# Minibinder variants against a bacterial four helix bundle protein

A leucine stands out on the helical face of this target, a bacterial four helix bundle protein, as a greasy side chain set beside a serine and an asparagine. The binder is a 94-residue minibinder.

Target sequence: MTKQELENRLIDFAASIILLTITFEKNYAGNHLLGQITRSSTSPALNYGEAQSAESKKDFIHKMGICLKELRETFVCLKIIEKANLSTDHERLTRAKTEANQLISIFVSSIKTSKNNP

Starting binder sequence: LSHLGPEELVAEVEKRFKEGAKSDDKVAAFALEFFAQDLSPAQLEALEKGLENFIERAKKAKESGDTKYFGKDPKRAERLAKILLVVVREKRAQ

All structures and effects here come from comparing computed models, not from measurement. Binder helices 2 and 4 face the site around that leucine, target L46. Each variant builds on the best design so far, and residues belong to the binder unless marked as the target's.

## Variant 1: F35V

F35, in helix 2, rests against target I18. Predicted binding change for F35V: an increase, so the mutation is kept. V35 reaches target I18, L19 and I22, while A31 gains target I18 and L32 gains target T21 and T38. Removing the bulky ring probably lets the helix settle closer.

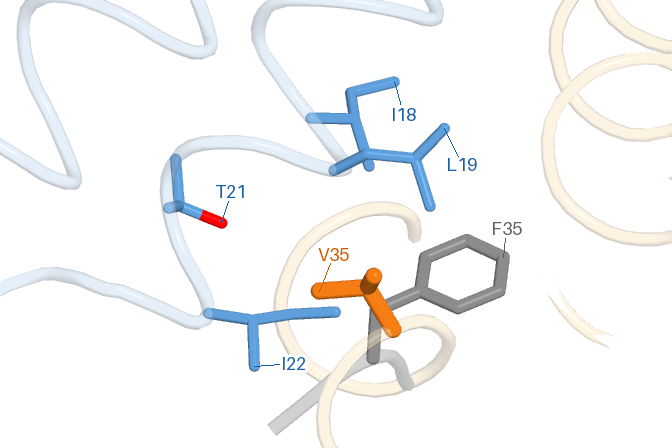
F35V beside target I18, L19, T21 and I22, with the old side chain gray, the new one orange and target residues blue. Dashes in these pictures mark polar contacts in a single prediction; the text goes by what most predictions agree on, which may be fewer bonds.

## Variant 2: V27A/K75D

V27 in helix 2 leans on target L46, and K75 in helix 4 grazes target E7. Set against the best design so far, this variant has superior predicted binding, and both mutations carry forward. A27 only brushes target L46, D75 makes no lasting contact, and K82 gains a salt bridge to target E7. Reduced crowding or the new charge pairing may help, but neither mutation can be credited alone.

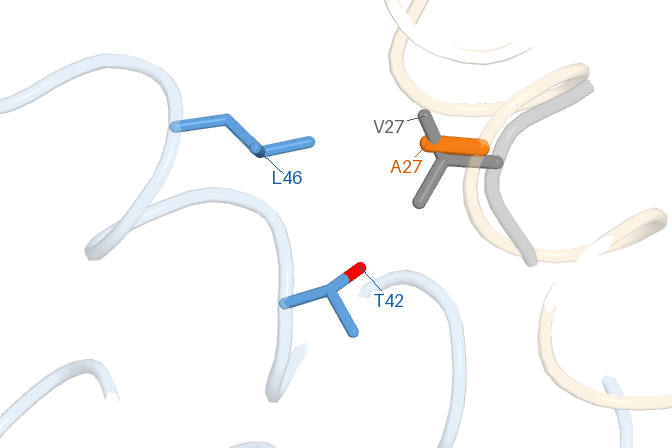
V27A with target T42 and L46.

## Variant 3: L39P

L39 lies in a loop, without steady target contact. L39P is predicted to destabilize the complex and is dropped. Proline makes no contact either, but V35 loses target L19 and R79 stops packing against target E7. A more constrained loop may shift the helices.

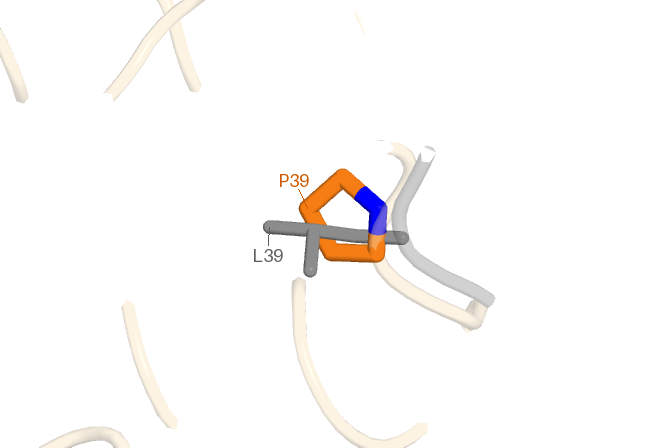
L39P, with no target residue close enough to draw.

## Variant 4: Y69E

Y69 is another loop residue with no consistent target partner. Predicted binding change for Y69E: an increase, and it is retained. E69 also stays off the target, so the contacts do not explain the gain.

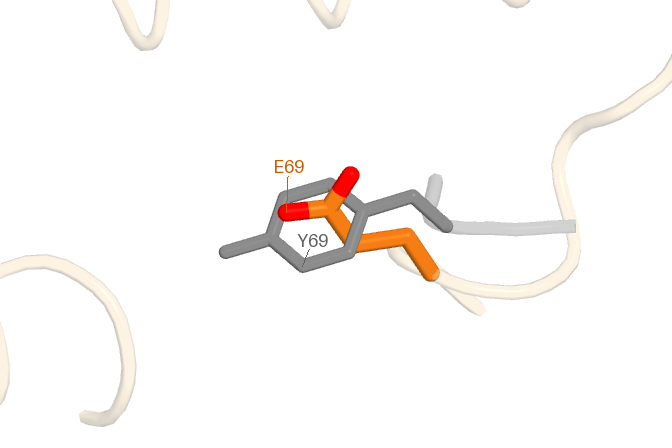
Y69E, with no target residue in drawing range.

## Variant 5: A28Q/L84M

A28 in helix 2 sits against target T38 and R39, while L84 in helix 4 skims target I18. Modelled binding is far inferior to that of the best design so far, and the pair is discarded. Q28 keeps only target R39, M84 remains marginal, and D24 loses its hydrogen bonds to target S43 and N47. Glutamine may be too large for this close approach, though its effect is not isolated.

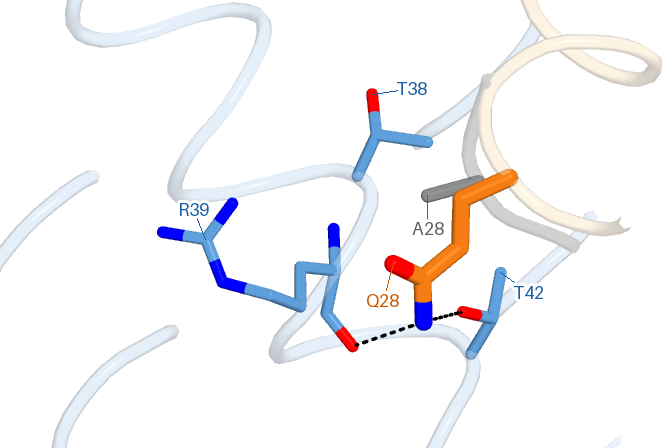
A28Q with target T38, R39 and T42.

## Variant 6: L39P

Loop residue L39, still clear of the target, becomes proline in a design that now includes E69. The computed outcome is again a less stable complex, so leucine stays. L80 gains target L46, but L32 loses target T21, V35 loses target L19, and K82 loses its salt bridge. The repeat supports an indirect effect through the backbone.

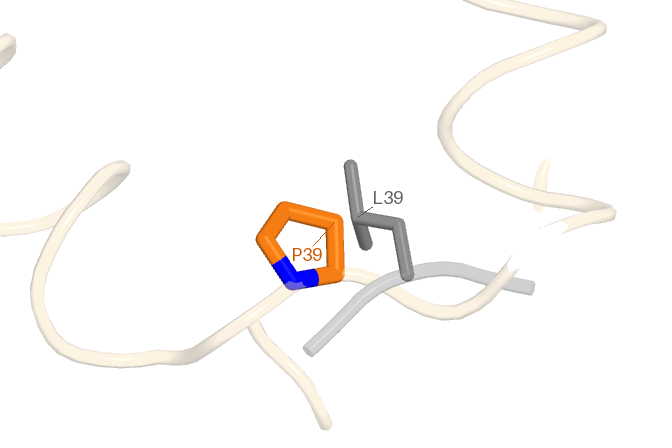
L39P, with no target residue near enough to show.

## Variant 7: D24Y/D25I

In helix 2, D24 hydrogen bonds to target S43 and N47, and D25 lightly touches target R39. Predicted binding change for D24Y/D25I: a large decrease, so neither is kept. Y24 lies against target L46 without those hydrogen bonds, and I25 has no stable contact. Losing the polar anchor is the likely cause, although D25I may contribute.

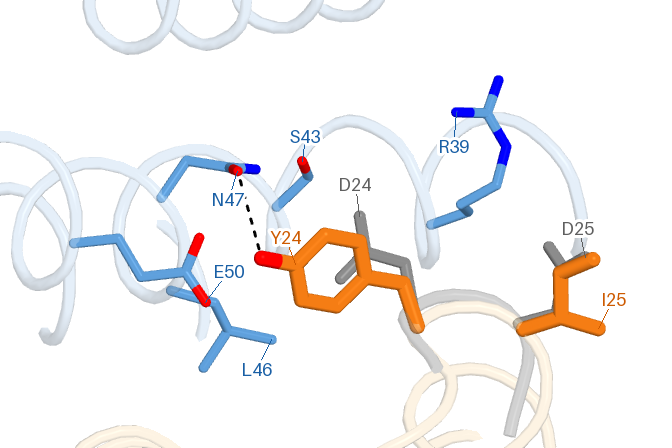
D24Y/D25I with target R39, S43, L46, N47 and E50.

## Variant 8: D24N

D24, the partner of target S43 and N47, becomes its neutral amide. Compared with the best design so far, predicted binding is inferior, and aspartate stays. N24 preserves both hydrogen bonds, so the contacts alone give no explanation. A charged carboxylate may accept these bonds more strongly.

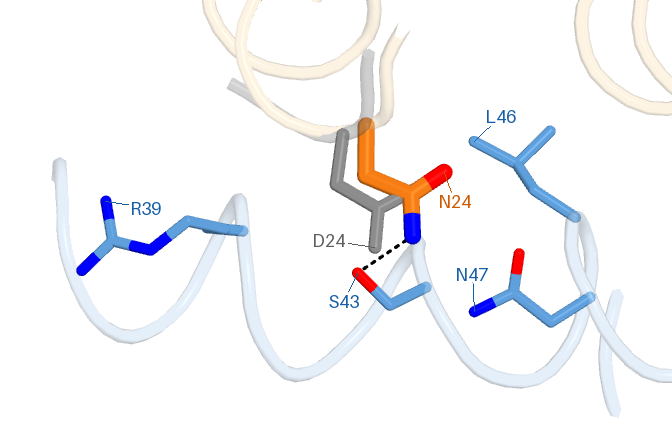
D24N with target R39, S43, L46 and N47.

## Variant 9: R76A

R76, in helix 4, lies along target L46 and hydrogen bonds to target N47. R76A is expected to destabilize the complex and is set aside. A76 scarcely reaches the leucine and loses the hydrogen bond, suggesting that arginine's length and polar tip are useful.

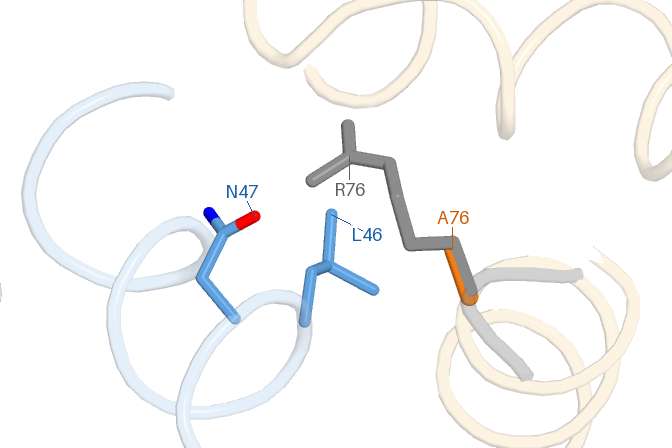
R76A with target L46 and N47.

## Variant 10: R76D

The same arginine, contacting target L46 and N47, now becomes acidic. Predicted binding change for R76D: a large decrease, and it is rejected. D76 touches target L46 but puts negative charge near target E50. D24 loses its bond to target N47 and K82 its salt bridge, although D25 pairs with target R39 and R79 meets target G49. Repulsion plausibly explains why aspartate fares worse than alanine.

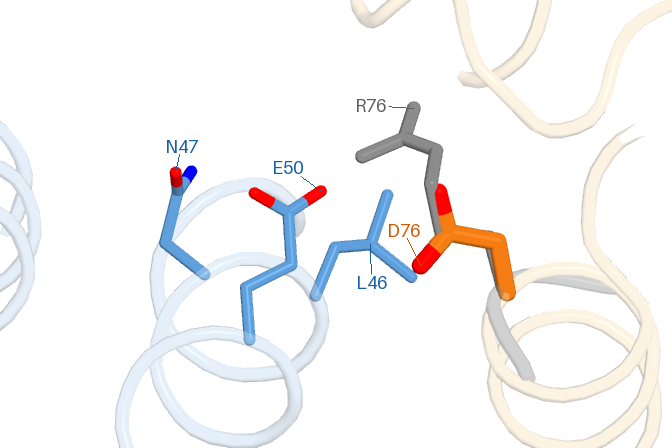
R76D with target L46, N47 and E50.

## Variant 11: D25N

D25 makes only glancing contact with target R39. The variant is indistinguishable from the best design so far in predicted binding and is not adopted. N25 is equally peripheral, which points toward position 24 as the main source of the D24Y/D25I loss.

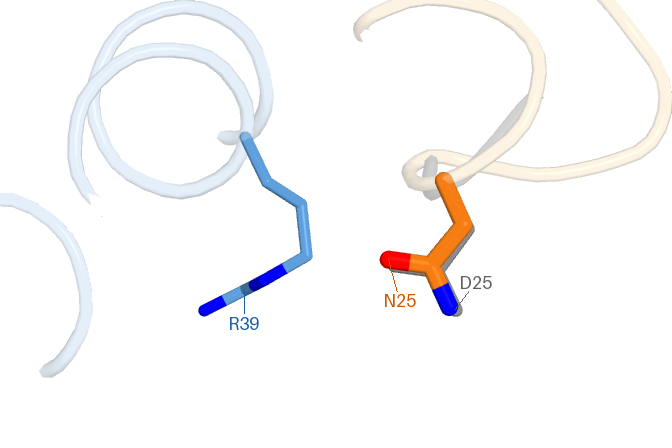
D25N with target R39.

## Variant 12: K82M

K82, in helix 4, forms a salt bridge with target E7 and rests on target I11. K82M leaves the modelled complex about as stable, so lysine remains. M82 keeps the hydrophobic contact, and a new salt bridge from D25 to target R39 may offset the lost one.

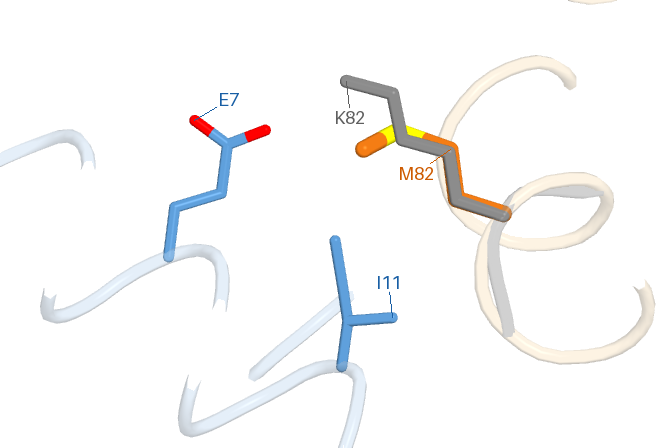
K82M with target E7 and I11.

## Variant 13: L32I

L32, in helix 2, nestles against target T21, L34 and T38. Predicted binding change for L32I: essentially none, and leucine stays. The beta-branched isomer gives up target T21 and holds the others, so that contact appears dispensable.

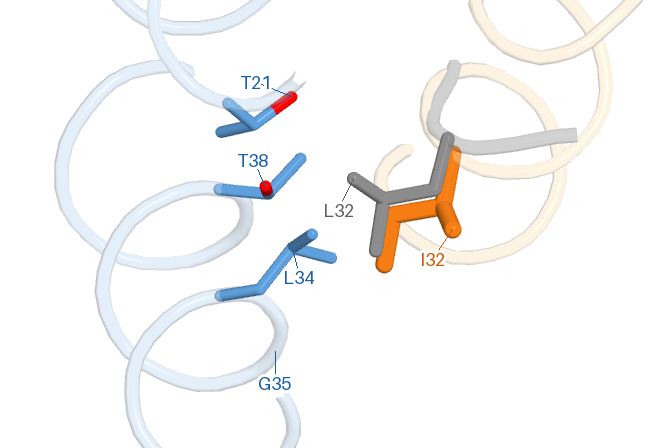
L32I with target T21, L34, G35 and T38.

## Variant 14: R76Y/L80I

In helix 4, R76 engages target L46 and N47, while L80 just brushes target L46. Against the best design so far, computed binding is inferior, and both mutations are dropped. Y76, I80 and I83 all meet target L46, and K22 pairs with target E50, but position 76 loses its hydrogen bond and K82 its salt bridge. Extra packing seemingly cannot replace these polar contacts, though the two mutations are not separated.

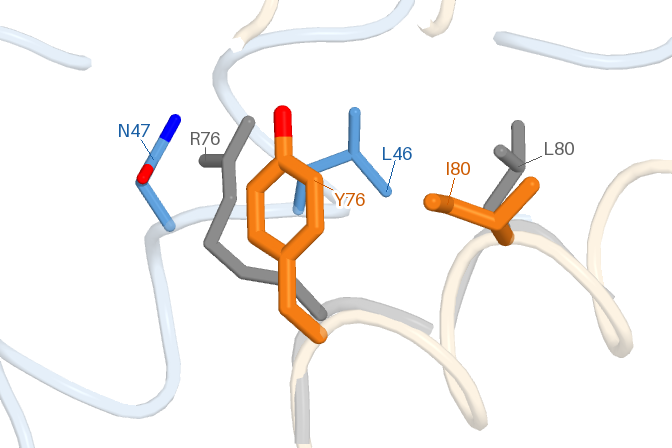
R76Y/L80I with target L46 and N47.

## Variant 15: F17I

F17, in helix 1, has no persistent target contact. F17I is predicted to stabilize the complex and carries forward. I17 is also off the interface. D73 moves away from the like charge of target E50, but E78 approaches target E7 and R76 stops packing against target L46. These mixed changes give no clear explanation, and repacking within the binder is one possibility.

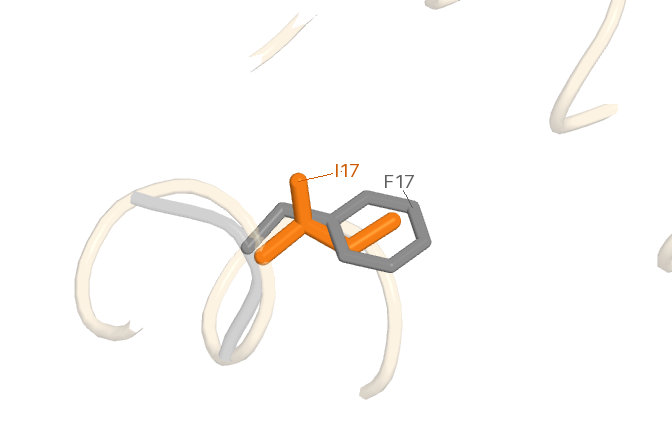
F17I, with no target residue close enough to appear.

## Variant 16: V35G

V35 covers target I18, L19 and I22. Predicted binding change for V35G: little or none, so valine is retained. G35 hardly meets the patch, L32 loses target T38, and K91 replaces V87 against target L19. This tolerance suggests that F35V helped more by removing bulk than by adding valine's contacts.

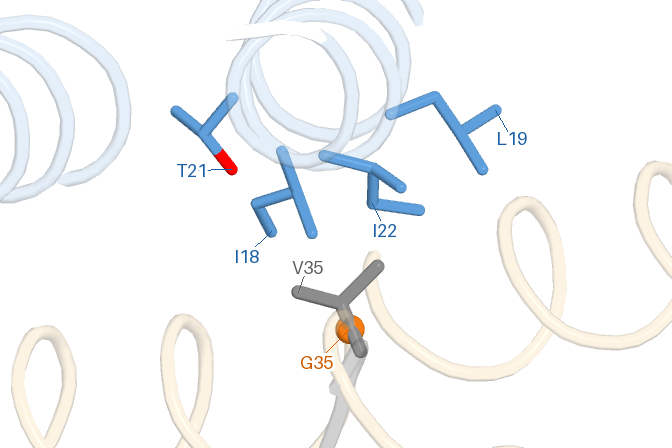
V35G with target I18, L19, T21 and I22.

## Variant 17: K82R

K82, contacting target E7 and I11, becomes a larger cation. Predicted binding is on a par with the best design so far, which stands. R82 keeps both partners and hydrogen bonds to target N8, and R79 gains target I11. With methionine also tolerated, this position seems permissive toward long side chains.

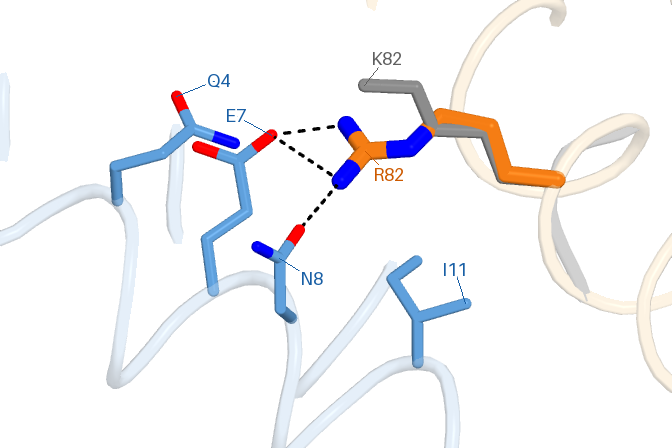
K82R with target Q4, E7, N8 and I11.

## Variant 18: A27I

A27 sits at the edge of contact with target L46. A27I destabilizes the modelled complex and is not kept. I27 and R76 now press against that leucine, but D24 loses its packing with target S43 and its bond to target N47. The added bulk probably pushes D24 out of place.

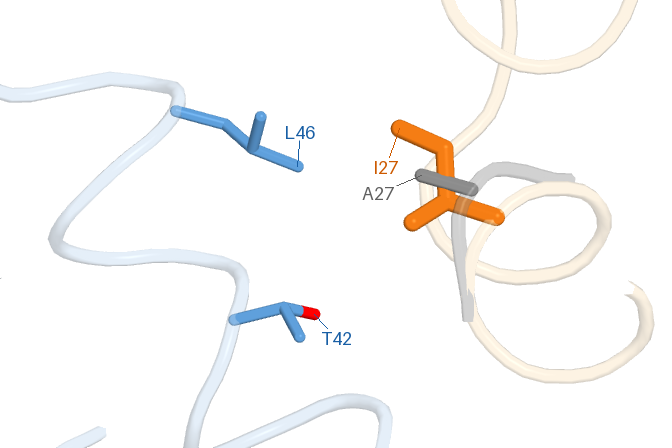
A27I with target T42 and L46.

## Variant 19: L32K

L32, against target T21, L34 and T38, becomes a charged residue. Predicted binding change for L32K: none to speak of, so leucine stays. K32 holds only target L34, perhaps through its hydrocarbon stem while the charge faces solvent.

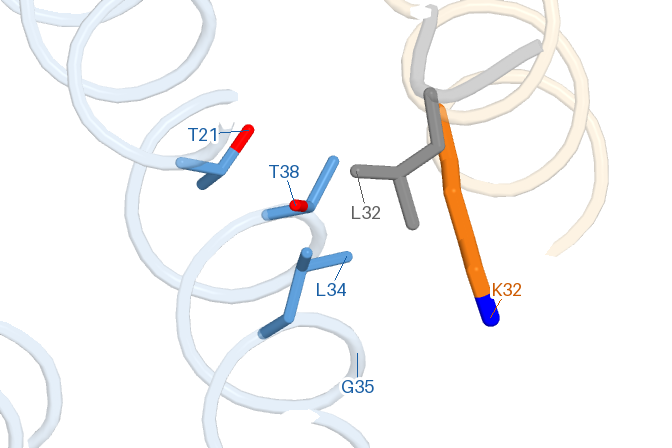
L32K with target T21, L34, G35 and T38.

## The resulting design and the target's preferences

The best design overall carries F17I/V27A/F35V/Y69E/K75D. Its predicted binding is far better than the start's, and its interface is modelled with confidence.

Final binder sequence: LSHLGPEELVAEVEKRIKEGAKSDDKAAAFALEFVAQDLSPAQLEALEKGLENFIERAKKAKESGDTKEFGKDPDRAERLAKILLVVVREKRAQ

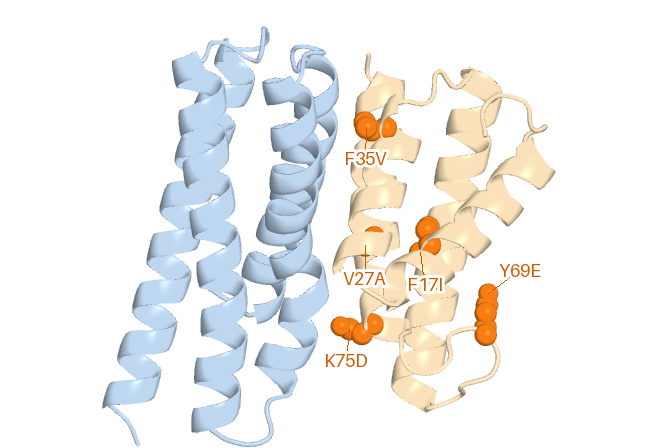
The whole final complex, with the target pale blue, the binder pale orange and side chains that differ from the start as orange spheres.

The predictions favor polar anchors beside target L46: aspartate at 24 for target S43 and N47, and arginine at 76 for target N47. They also favor small side chains along helix 2, with alanine at 27, probably alanine at 28, and valine or glycine rather than phenylalanine at 35.

In helix 4, I83, V86 and V87 cover the hydrophobic strip of target I11, A14, A15, I18 and L19, and R79 pairs with target E7, although no variant tests these positions. Positions 25, 32 and 82 tolerate the single substitutions tried, while I17 and E69 help without steady target contact.

The models disfavor bulk that displaces D24, negative charge at 76 near target E50, and proline at loop position 39. More packing against target L46 does not appear to repay the loss of the hydrogen bonds beside it.